Interviewer: One aspartate on a loop of the target catches the eye, because the starting binder meets it with a serine, an arginine and a valine. The target is a bacterial Gcp-like domain-containing protein, and the binder is a nanobody, numbered here straight along its chain.

The target sequence: MNIISIETATDWCGIALLVNDKCGKKIQKKIPRKHSEELPVFYNRLMLSTKFDDNKLDAIAVSIGPGSFTGLRIGLGFAKGLAFAKDIPIIPVPTLDVIARSSEEENDEFSVYLFSHSDIVYHQQYKNGKAINSPKASRWSSINQESYSVHYGCEELLKSKRNLSVFPRVEAVGRLAIENCESWVVKNPYSLVPNYISPFNVR

The starting nanobody: QVQLQESGGGLVQAGGSLRLSCAASGSVSSKNFYGWYRQAPGKQREFVAISIGTSERYAGSVKGRFTISRDNAKNTVYLQMNSLEPEDTAVYYCNVVRVINRYWGQGTQVTVSA

This is the structural model for those sequences.
Amino acid sequence: MNIISIETATDWCGIALLVNDKCGKKIQKKIPRKHSEELPVFYNRLMLSTKFDDNKLDAIAVSIGPGSFTGLRIGLGFAKGLAFAKDIPIIPVPTLDVIARSSEEENDEFSVYLFSHSDIVYHQQYKNGKAINSPKASRWSSINQESYSVHYGCEELLKSKRNLSVFPRVEAVGRLAIENCESWVVKNPYSLVPNYISPFNVR
Amino acid sequence: QVQLQESGGGLVQAGGSLRLSCAASGSVSSKNFYGWYRQAPGKQREFVAISIGTSERYAGSVKGRFTISRDNAKNTVYLQMNSLEPEDTAVYYCNVVRVINRYWGQGTQVTVSA
Repeated sequence: MNIISIETATDWCGIALLVNDKCGKKIQKKIPRKHSEELPVFYNRLMLSTKFDDNKLDAIAVSIGPGSFTGLRIGLGFAKGLAFAKDIPIIPVPTLDVIARSSEEENDEFSVYLFSHSDIVYHQQYKNGKAINSPKASRWSSINQESYSVHYGCEELLKSKRNLSVFPRVEAVGRLAIENCESWVVKNPYSLVPNYISPFNVR
Repeated sequence: QVQLQESGGGLVQAGGSLRLSCAASGSVSSKNFYGWYRQAPGKQREFVAISIGTSERYAGSVKGRFTISRDNAKNTVYLQMNSLEPEDTAVYYCNVVRVINRYWGQGTQVTVSA
């Protein structure tokens, strides 16, 4: 498959081109509050530098959350624009799965945490690289932390505990989309929204 | 907007073969994902095969026995089913994914007798 992958769930902004199931080129930078300005620029740079014929694209993969409300809307909006222009499907990708994959973690079991605000995190448990529950938003104090921690933005909550800090890699969005495309490709327009797990109901 | 019509279902003895066809009309192109799903009585609809550009993918239970193919000039997708088993008995649904929409056919019955 030839795909564009998009990651905007954090203060990182990324786009990658995967050709024949392999990452050919990516642009990913930490650019808080500039996702809408920079994402089109990254796409144009990517296309110019690779000289890839975008008429050969098969799909658009996009990280859909949980994460930054504004960032997720910008990423999905850009993905929809490309997909409509090329008449190709969108493959939504769960953001915590992206962080899990980006860690390259080999432990049998680990947890992924994505910082939301205050003492609230998005979290999910993994066994053998696969999610074993649904993503949740919880207050840090309510979480029974017994497994190895992979995270982004949770340094102050984890303190001295063993952990791995990993930002969601845009090429991992593409790899996960390729692996799961028959299951994850969009089923209807009403299901294609960011995965808004409300952190405000945990307070 | 997109309409799908399956054909080629029927009754066949175990070990036999069938070829399913699905004619797509409306706003379709070679850029869309074309697939086959099936549903046995009392079970959930399950994935069978999908055509993605020049790539093809199969459920493990049908790999090596079933082949998906396309005729883009006719906007038609096929499922060649060989070495049929009674467990393949189901309603087979054609499927197209166009951008953010998924479209289904009405289904065609395949019955495999022992």

That aspartate is the target's D87. What surrounds it, and how far can we trust what you say?

Designer: The binder's S29 hydrogen-bonds to D87, R98 forms a salt bridge with it, and V99 packs against it. Nearby are greasy target residues such as F84, I88, P89 and V185, and further along sits a second acid, E182. As for trust, the structures and the rankings here are both computed; nobody has measured binding. The starting nanobody is the best design so far until a variant outranks it.

Interviewer: Take I100 in CDR3, which packs on the target's F84, P189 and L192. Would I100L tighten or loosen the grip on the target?

Designer: Loosen it, according to the predictions, so the starting design stays in place. L100 keeps L192 and picks up K80 and I90, but loses F84 and P189. The two side chains are equally greasy and equal in size, so the likely difference is shape: leucine branches at a different point and seems to fill this pocket less well.

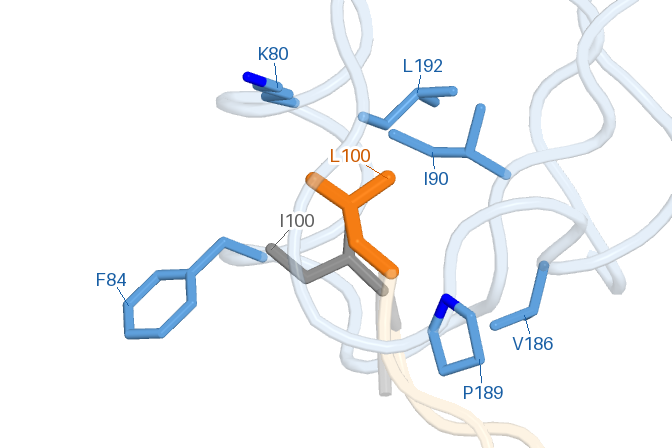
I100L in close-up, with the old side chain gray, the new one orange and target residues including F84, I90, P189 and L192 blue. Dashes in these pictures mark polar contacts in a single prediction; a bond that most other predictions lack is treated as absent in the text.

Interviewer: In CDR2, R57 forms a salt bridge with the target's E182, hydrogen-bonds to the backbone of I178, and packs on I178 and C181. If you can, please tell me: with the R57Y variant, does the binder become less sticky toward the target?

Designer: Yes, less sticky, by prediction, and the substitution is not kept. Y57 still rests on C181, but the salt bridge and the hydrogen bond are gone. Tyrosine carries no positive charge to answer E182, which probably accounts for the loss.

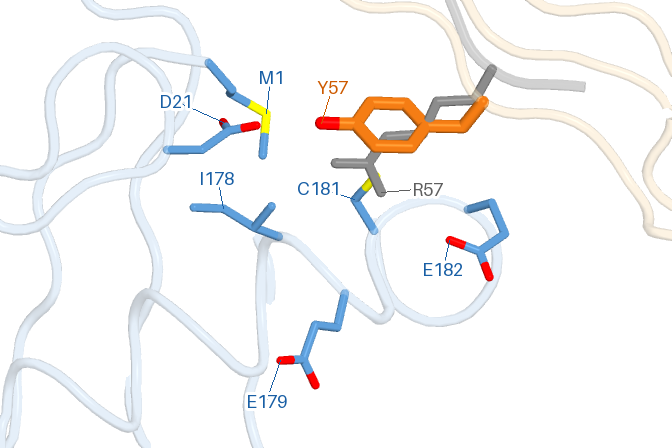
R57Y in close-up, with the target's I178, C181 and E182 among the residues drawn.

Interviewer: V97, in CDR3, nestles against the target's P89 and V185. Would you be able to tell me whether V97L damages the interface between this binder and the target?

Designer: Yes, binding likely suffers, and the predicted drop is large. The starting design remains the best so far. The model gives no trustworthy placement for L97, so its contacts can't be read. Leucine is just as greasy as valine but longer, so a shortage of room is a reasonable guess, not something the model shows.

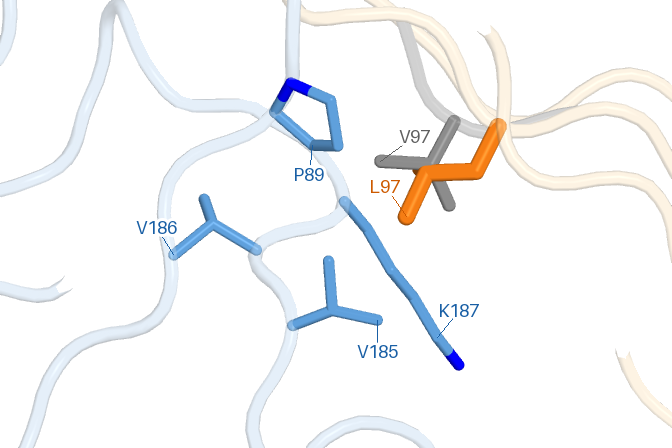
V97L in close-up, beside the target's P89, V185, V186 and K187.

Interviewer: Same position, same P89 and V185 contacts, but now a long, charged side chain: V97R. Tighter or looser?

Designer: Much looser, the predictions say, so V97 stays. Again the pose is too uncertain to yield contacts. Arginine is bulkier than valine, as leucine is, and also brings a charge to a greasy patch. Size could explain both variants, while charge could only add to the trouble here.

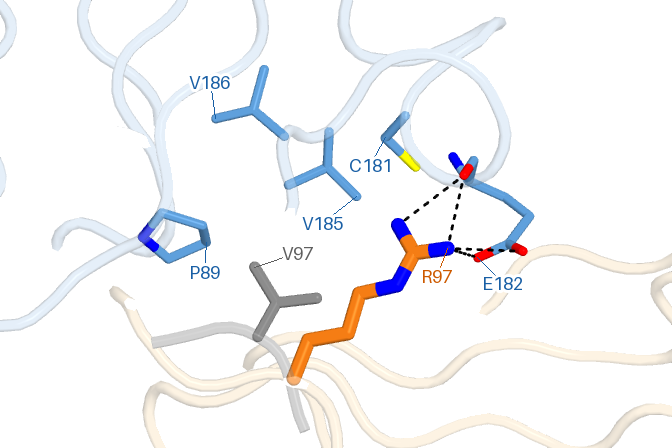
V97R in close-up, with the target's P89, C181, E182 and V185 among the residues drawn.

Interviewer: Back to R57, with its salt bridge to E182 and its hold on I178 and C181. With R57E, an acid replaces the base. Does the binder become less sticky?

Designer: Yes, far less sticky, as modelled, and the starting design carries on. There is no reliable pose for E57. The likely reason is simple: a negative side chain now sits where its neighbor, E182, is also negative, so attraction gives way to repulsion.

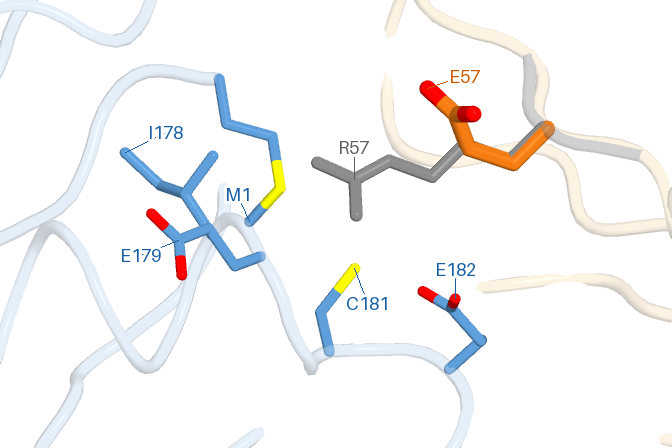
R57E laid onto the earlier design's pose, near the target's I178, E179, C181 and E182.

Interviewer: R102, late in CDR3, pairs backbone to backbone with the target's K187 and packs on it too. Does R102Y damage the interface?

Designer: No, binding likely holds: the variant ranks about level with the best design so far, which is therefore kept. Y102 packs on K187, N188 and P189, and its side chain hydrogen-bonds to K187's backbone. However, the backbone pairing is no longer seen, and V97 loses its contact with P89. Gains and losses may roughly cancel.

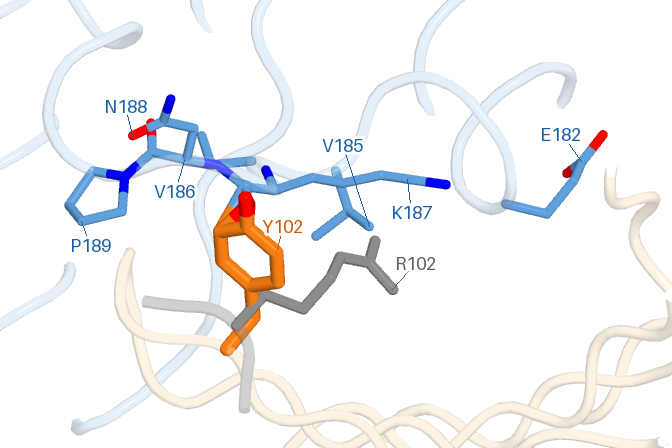
R102Y in close-up, with the target's K187, N188 and P189 among the residues drawn.

Interviewer: V99, in the middle of CDR3, packs on the target's A83, F84 and D87, and its backbone pairs with that of I90. Would V99W tighten or loosen the grip?

Designer: Loosen it badly, on the computed ranking, so V99 is retained. The model can't place W99 with any certainty. Tryptophan is far larger than valine, and the space between the binder's backbone and the target's helix is probably too small for it.

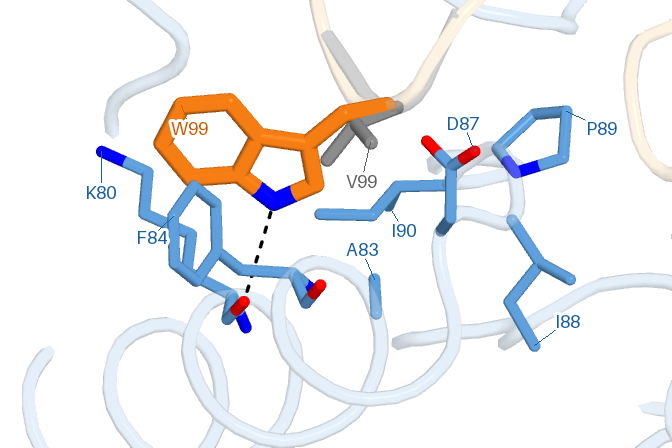
V99W in close-up, with the target's A83, F84, D87 and I90 among the residues drawn.

Interviewer: R57 once more, the partner of E182 and I178. R57N is polar but short and uncharged. Is the binder less sticky with it?

Designer: Yes, less sticky, in the model's estimate, and it is set aside. N57 makes no lasting contact with the target. Elsewhere I50 gains E182 and S55 gains M1, while V97 loses P89. Asparagine has neither the charge nor the length of arginine, and those new contacts apparently don't make up for it.

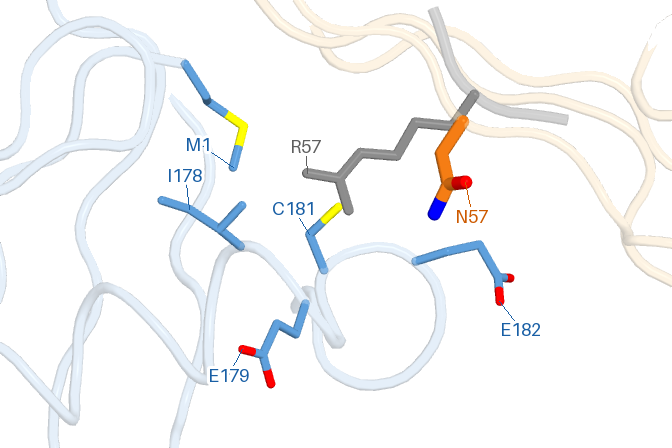
R57N in close-up, with the target's M1, I178, C181 and E182 among the residues drawn.

Interviewer: Now CDR1. K31 hydrogen-bonds through its side chain to the backbone of the target's N55 and L57, and packs on I88. Does K31W damage the interface?

Designer: Yes, binding likely suffers, and heavily, so K31 stays. No dependable pose emerges for W31. Tryptophan lacks lysine's flexible, charged end, so the two backbone hydrogen bonds are probably what it fails to replace.

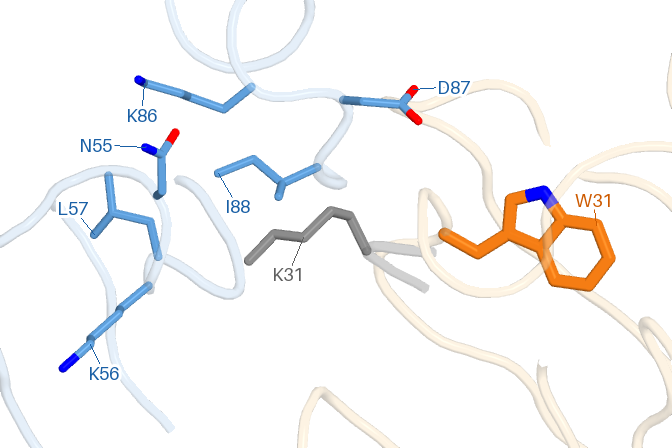
K31W laid onto the earlier design's pose, near the target's N55, L57, D87 and I88.

Interviewer: K31M is slimmer, a flexible chain closer to lysine's own shape. Given those bonds to N55 and L57, tighter or looser?

Designer: Much looser, by prediction, and the best design so far is unchanged. M31 has no confident placement either. Methionine roughly matches lysine's length but not its charge, which suggests that the polar end matters more than the reach.

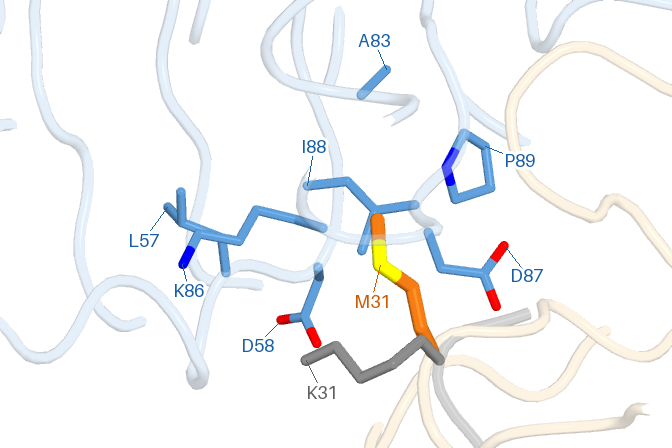
K31M laid onto the earlier design's pose, near the target's L57, D58, D87 and I88.

Interviewer: And K31F, an aromatic ring in place of the lysine that holds N55, L57 and I88? Less sticky?

Designer: Yes, much less sticky, as computed, and it goes no further. The position of F31 is unresolved. Phenylalanine might suit I88, but it can't form side-chain hydrogen bonds to the backbone of N55 and L57, so the same explanation likely applies.

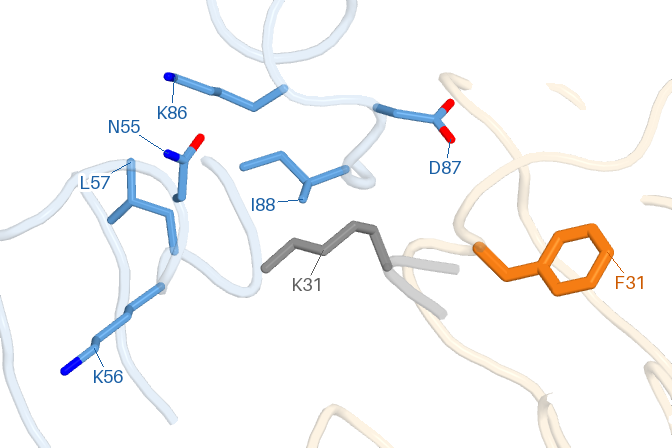
K31F laid onto the earlier design's pose, near the target's N55, L57, D87 and I88.

Interviewer: Return to V99, which touches A83, F84 and D87 and pairs with I90. V99L is a modest enlargement. Does it damage the interface?

Designer: Yes, binding likely suffers, though less severely than with tryptophan there, and V99 is kept. L99 holds on to F84, D87 and the backbone pairing with I90 but loses A83, and R102 no longer packs on K187. Even a little extra bulk seems unwelcome here.

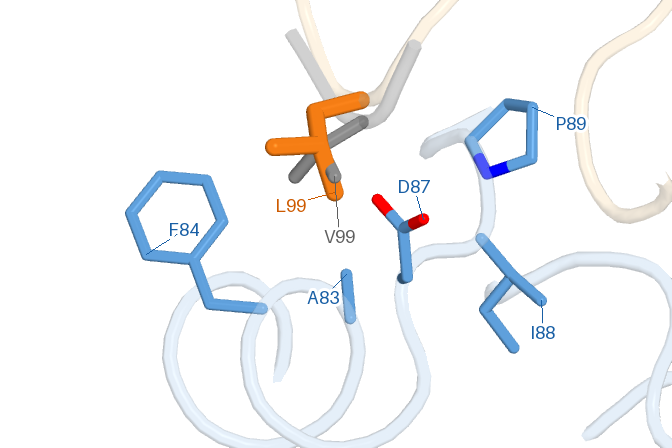
V99L in close-up, with the target's A83, F84 and D87 among the residues drawn.

Interviewer: R102 again, paired with K187 through its backbone and packed against it. What of R102Q: tighter or looser?

Designer: Tighter, the predictions suggest, and this variant becomes the best design so far. Q102 keeps both the backbone pairing and the packing on K187, so the listed contacts alone don't explain the gain. A plausible reason is that glutamine removes a positive charge from beside the positive K187. Tyrosine removes it too, but without keeping the backbone pairing.

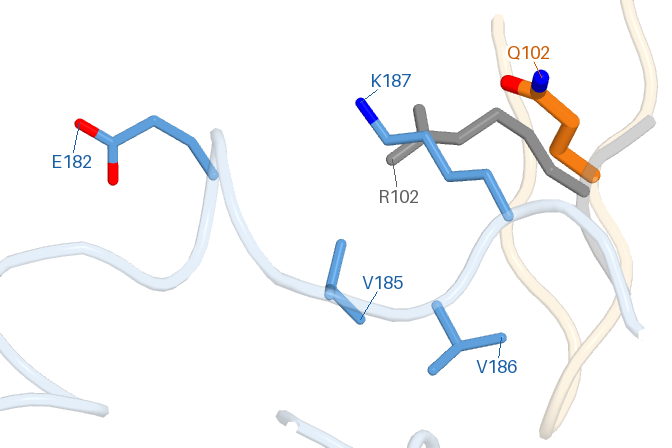
R102Q in close-up, beside the target's E182, V185, V186 and K187.

Interviewer: With Q102 in place, consider S29 in CDR1, which hydrogen-bonds to our aspartate, D87. Does S29T make the binder less sticky?

Designer: No, about equally sticky, by prediction, so S29 stays. T29 keeps the hydrogen bond to D87, as expected when one hydroxyl replaces another. Around it, S55 gains a hydrogen bond to M1's backbone, while K31 loses its packing on D87 and I100 loses L192.

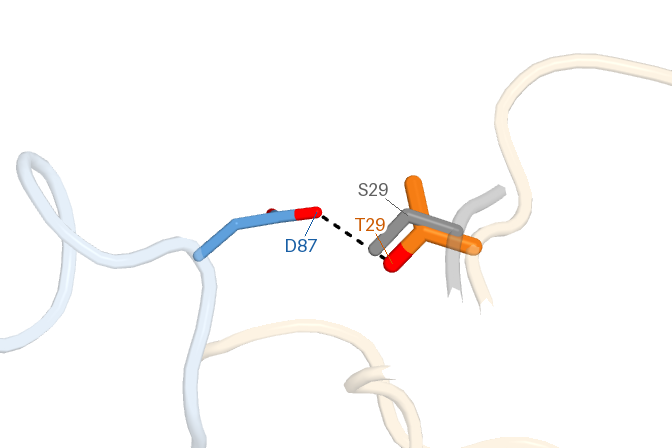
S29T in close-up, beside the target's D87.

Interviewer: F33, also in CDR1, packs on the target's D58, P89 and V185 in the best design so far. Does F33W damage the interface?

Designer: No, it likely benefits binding, and W33 is carried forward alongside Q102. W33 keeps P89 and V185, reaches M1, A59, I91 and C181, and hydrogen-bonds to the backbone of D58. Tryptophan offers a broader aromatic surface and a polar N–H that phenylalanine lacks, and both probably help.

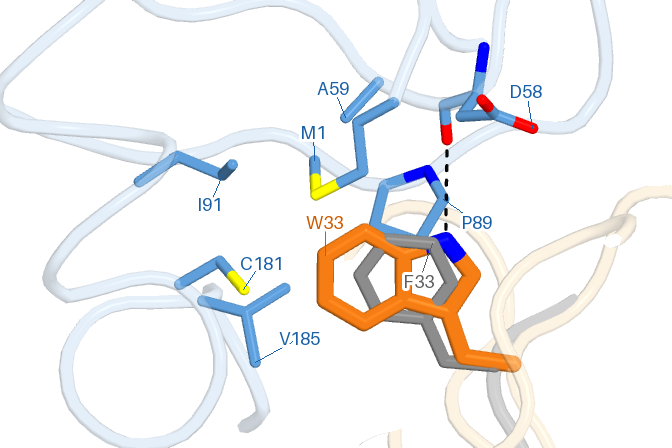
F33W in close-up, with the target's M1, D58, P89, I91 and V185 among the residues drawn.

Interviewer: On that new background, K31 still hydrogen-bonds to the backbone of N55 and L57, and packs on D87 and I88. Would K31L tighten or loosen the grip?

Designer: Loosen it greatly, in the predicted ranking, so K31 remains. L31 can't be placed reliably. Like the other greasy replacements at this position, leucine can't supply the lost hydrogen bonds or the charge near D87.

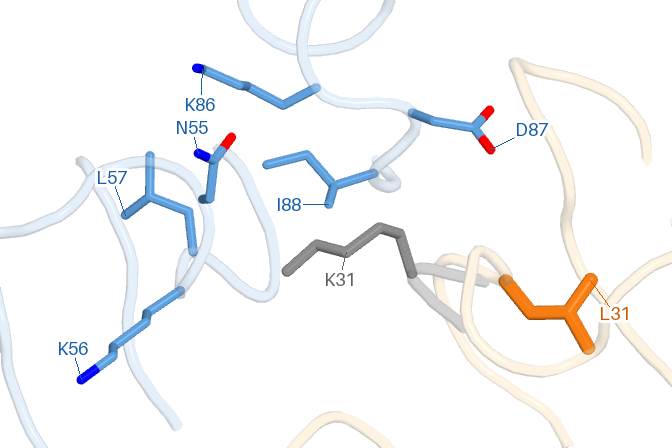
K31L laid onto the earlier design's pose, near the target's N55, L57, D87 and I88.

Interviewer: So which design stands at the end?

Designer: The one carrying both R102Q and F33W, predicted to rank far above the start.

The final nanobody: QVQLQESGGGLVQAGGSLRLSCAASGSVSSKNWYGWYRQAPGKQREFVAISIGTSERYAGSVKGRFTISRDNAKNTVYLQMNSLEPEDTAVYYCNVVRVINQYWGQGTQVTVSA

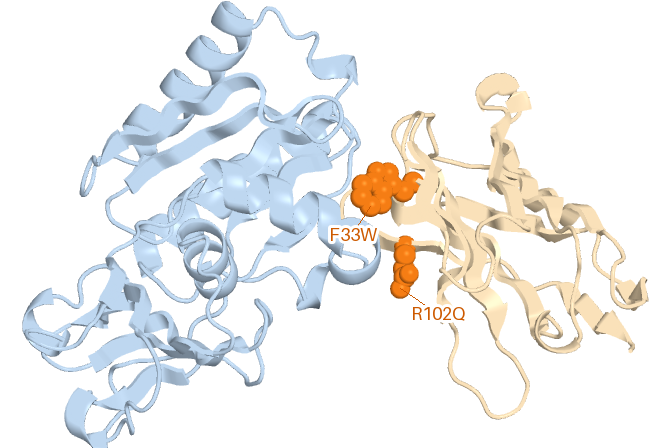
The whole final complex, with the target pale blue, the binder pale orange and the side chains that differ from the start shown as orange spheres.

Interviewer: What does this target want from a binder?

Designer: The predictions favor a positive, hydrogen-bonding side chain at 31, to hold the backbone of N55 and L57 beside D87. All four greasy replacements, W, M, F and L, fall far behind. At 57 they favor arginine opposite E182: tyrosine and asparagine lose ground, and glutamate loses much more.

In CDR3, keep valine at 97 and 99. Every larger side chain tried there ranks lower, though with so many unclear poses, crowding remains an inference. Isoleucine beats leucine at 100. Beside K187, an uncharged glutamine that preserves the backbone pairing does best, while tyrosine merely matches arginine.

At 33, a broad aromatic that can also hydrogen-bond is favored over phenylalanine. At 29, serine and threonine serve D87 about equally well. R98 forms a salt bridge with D87 as well, but it was never varied, so its importance is only suggested by its contacts.

In short, answer the acids with positive charge, fill the greasy patch without crowding it, and avoid placing an acid by E182 or a purely greasy side chain at 31.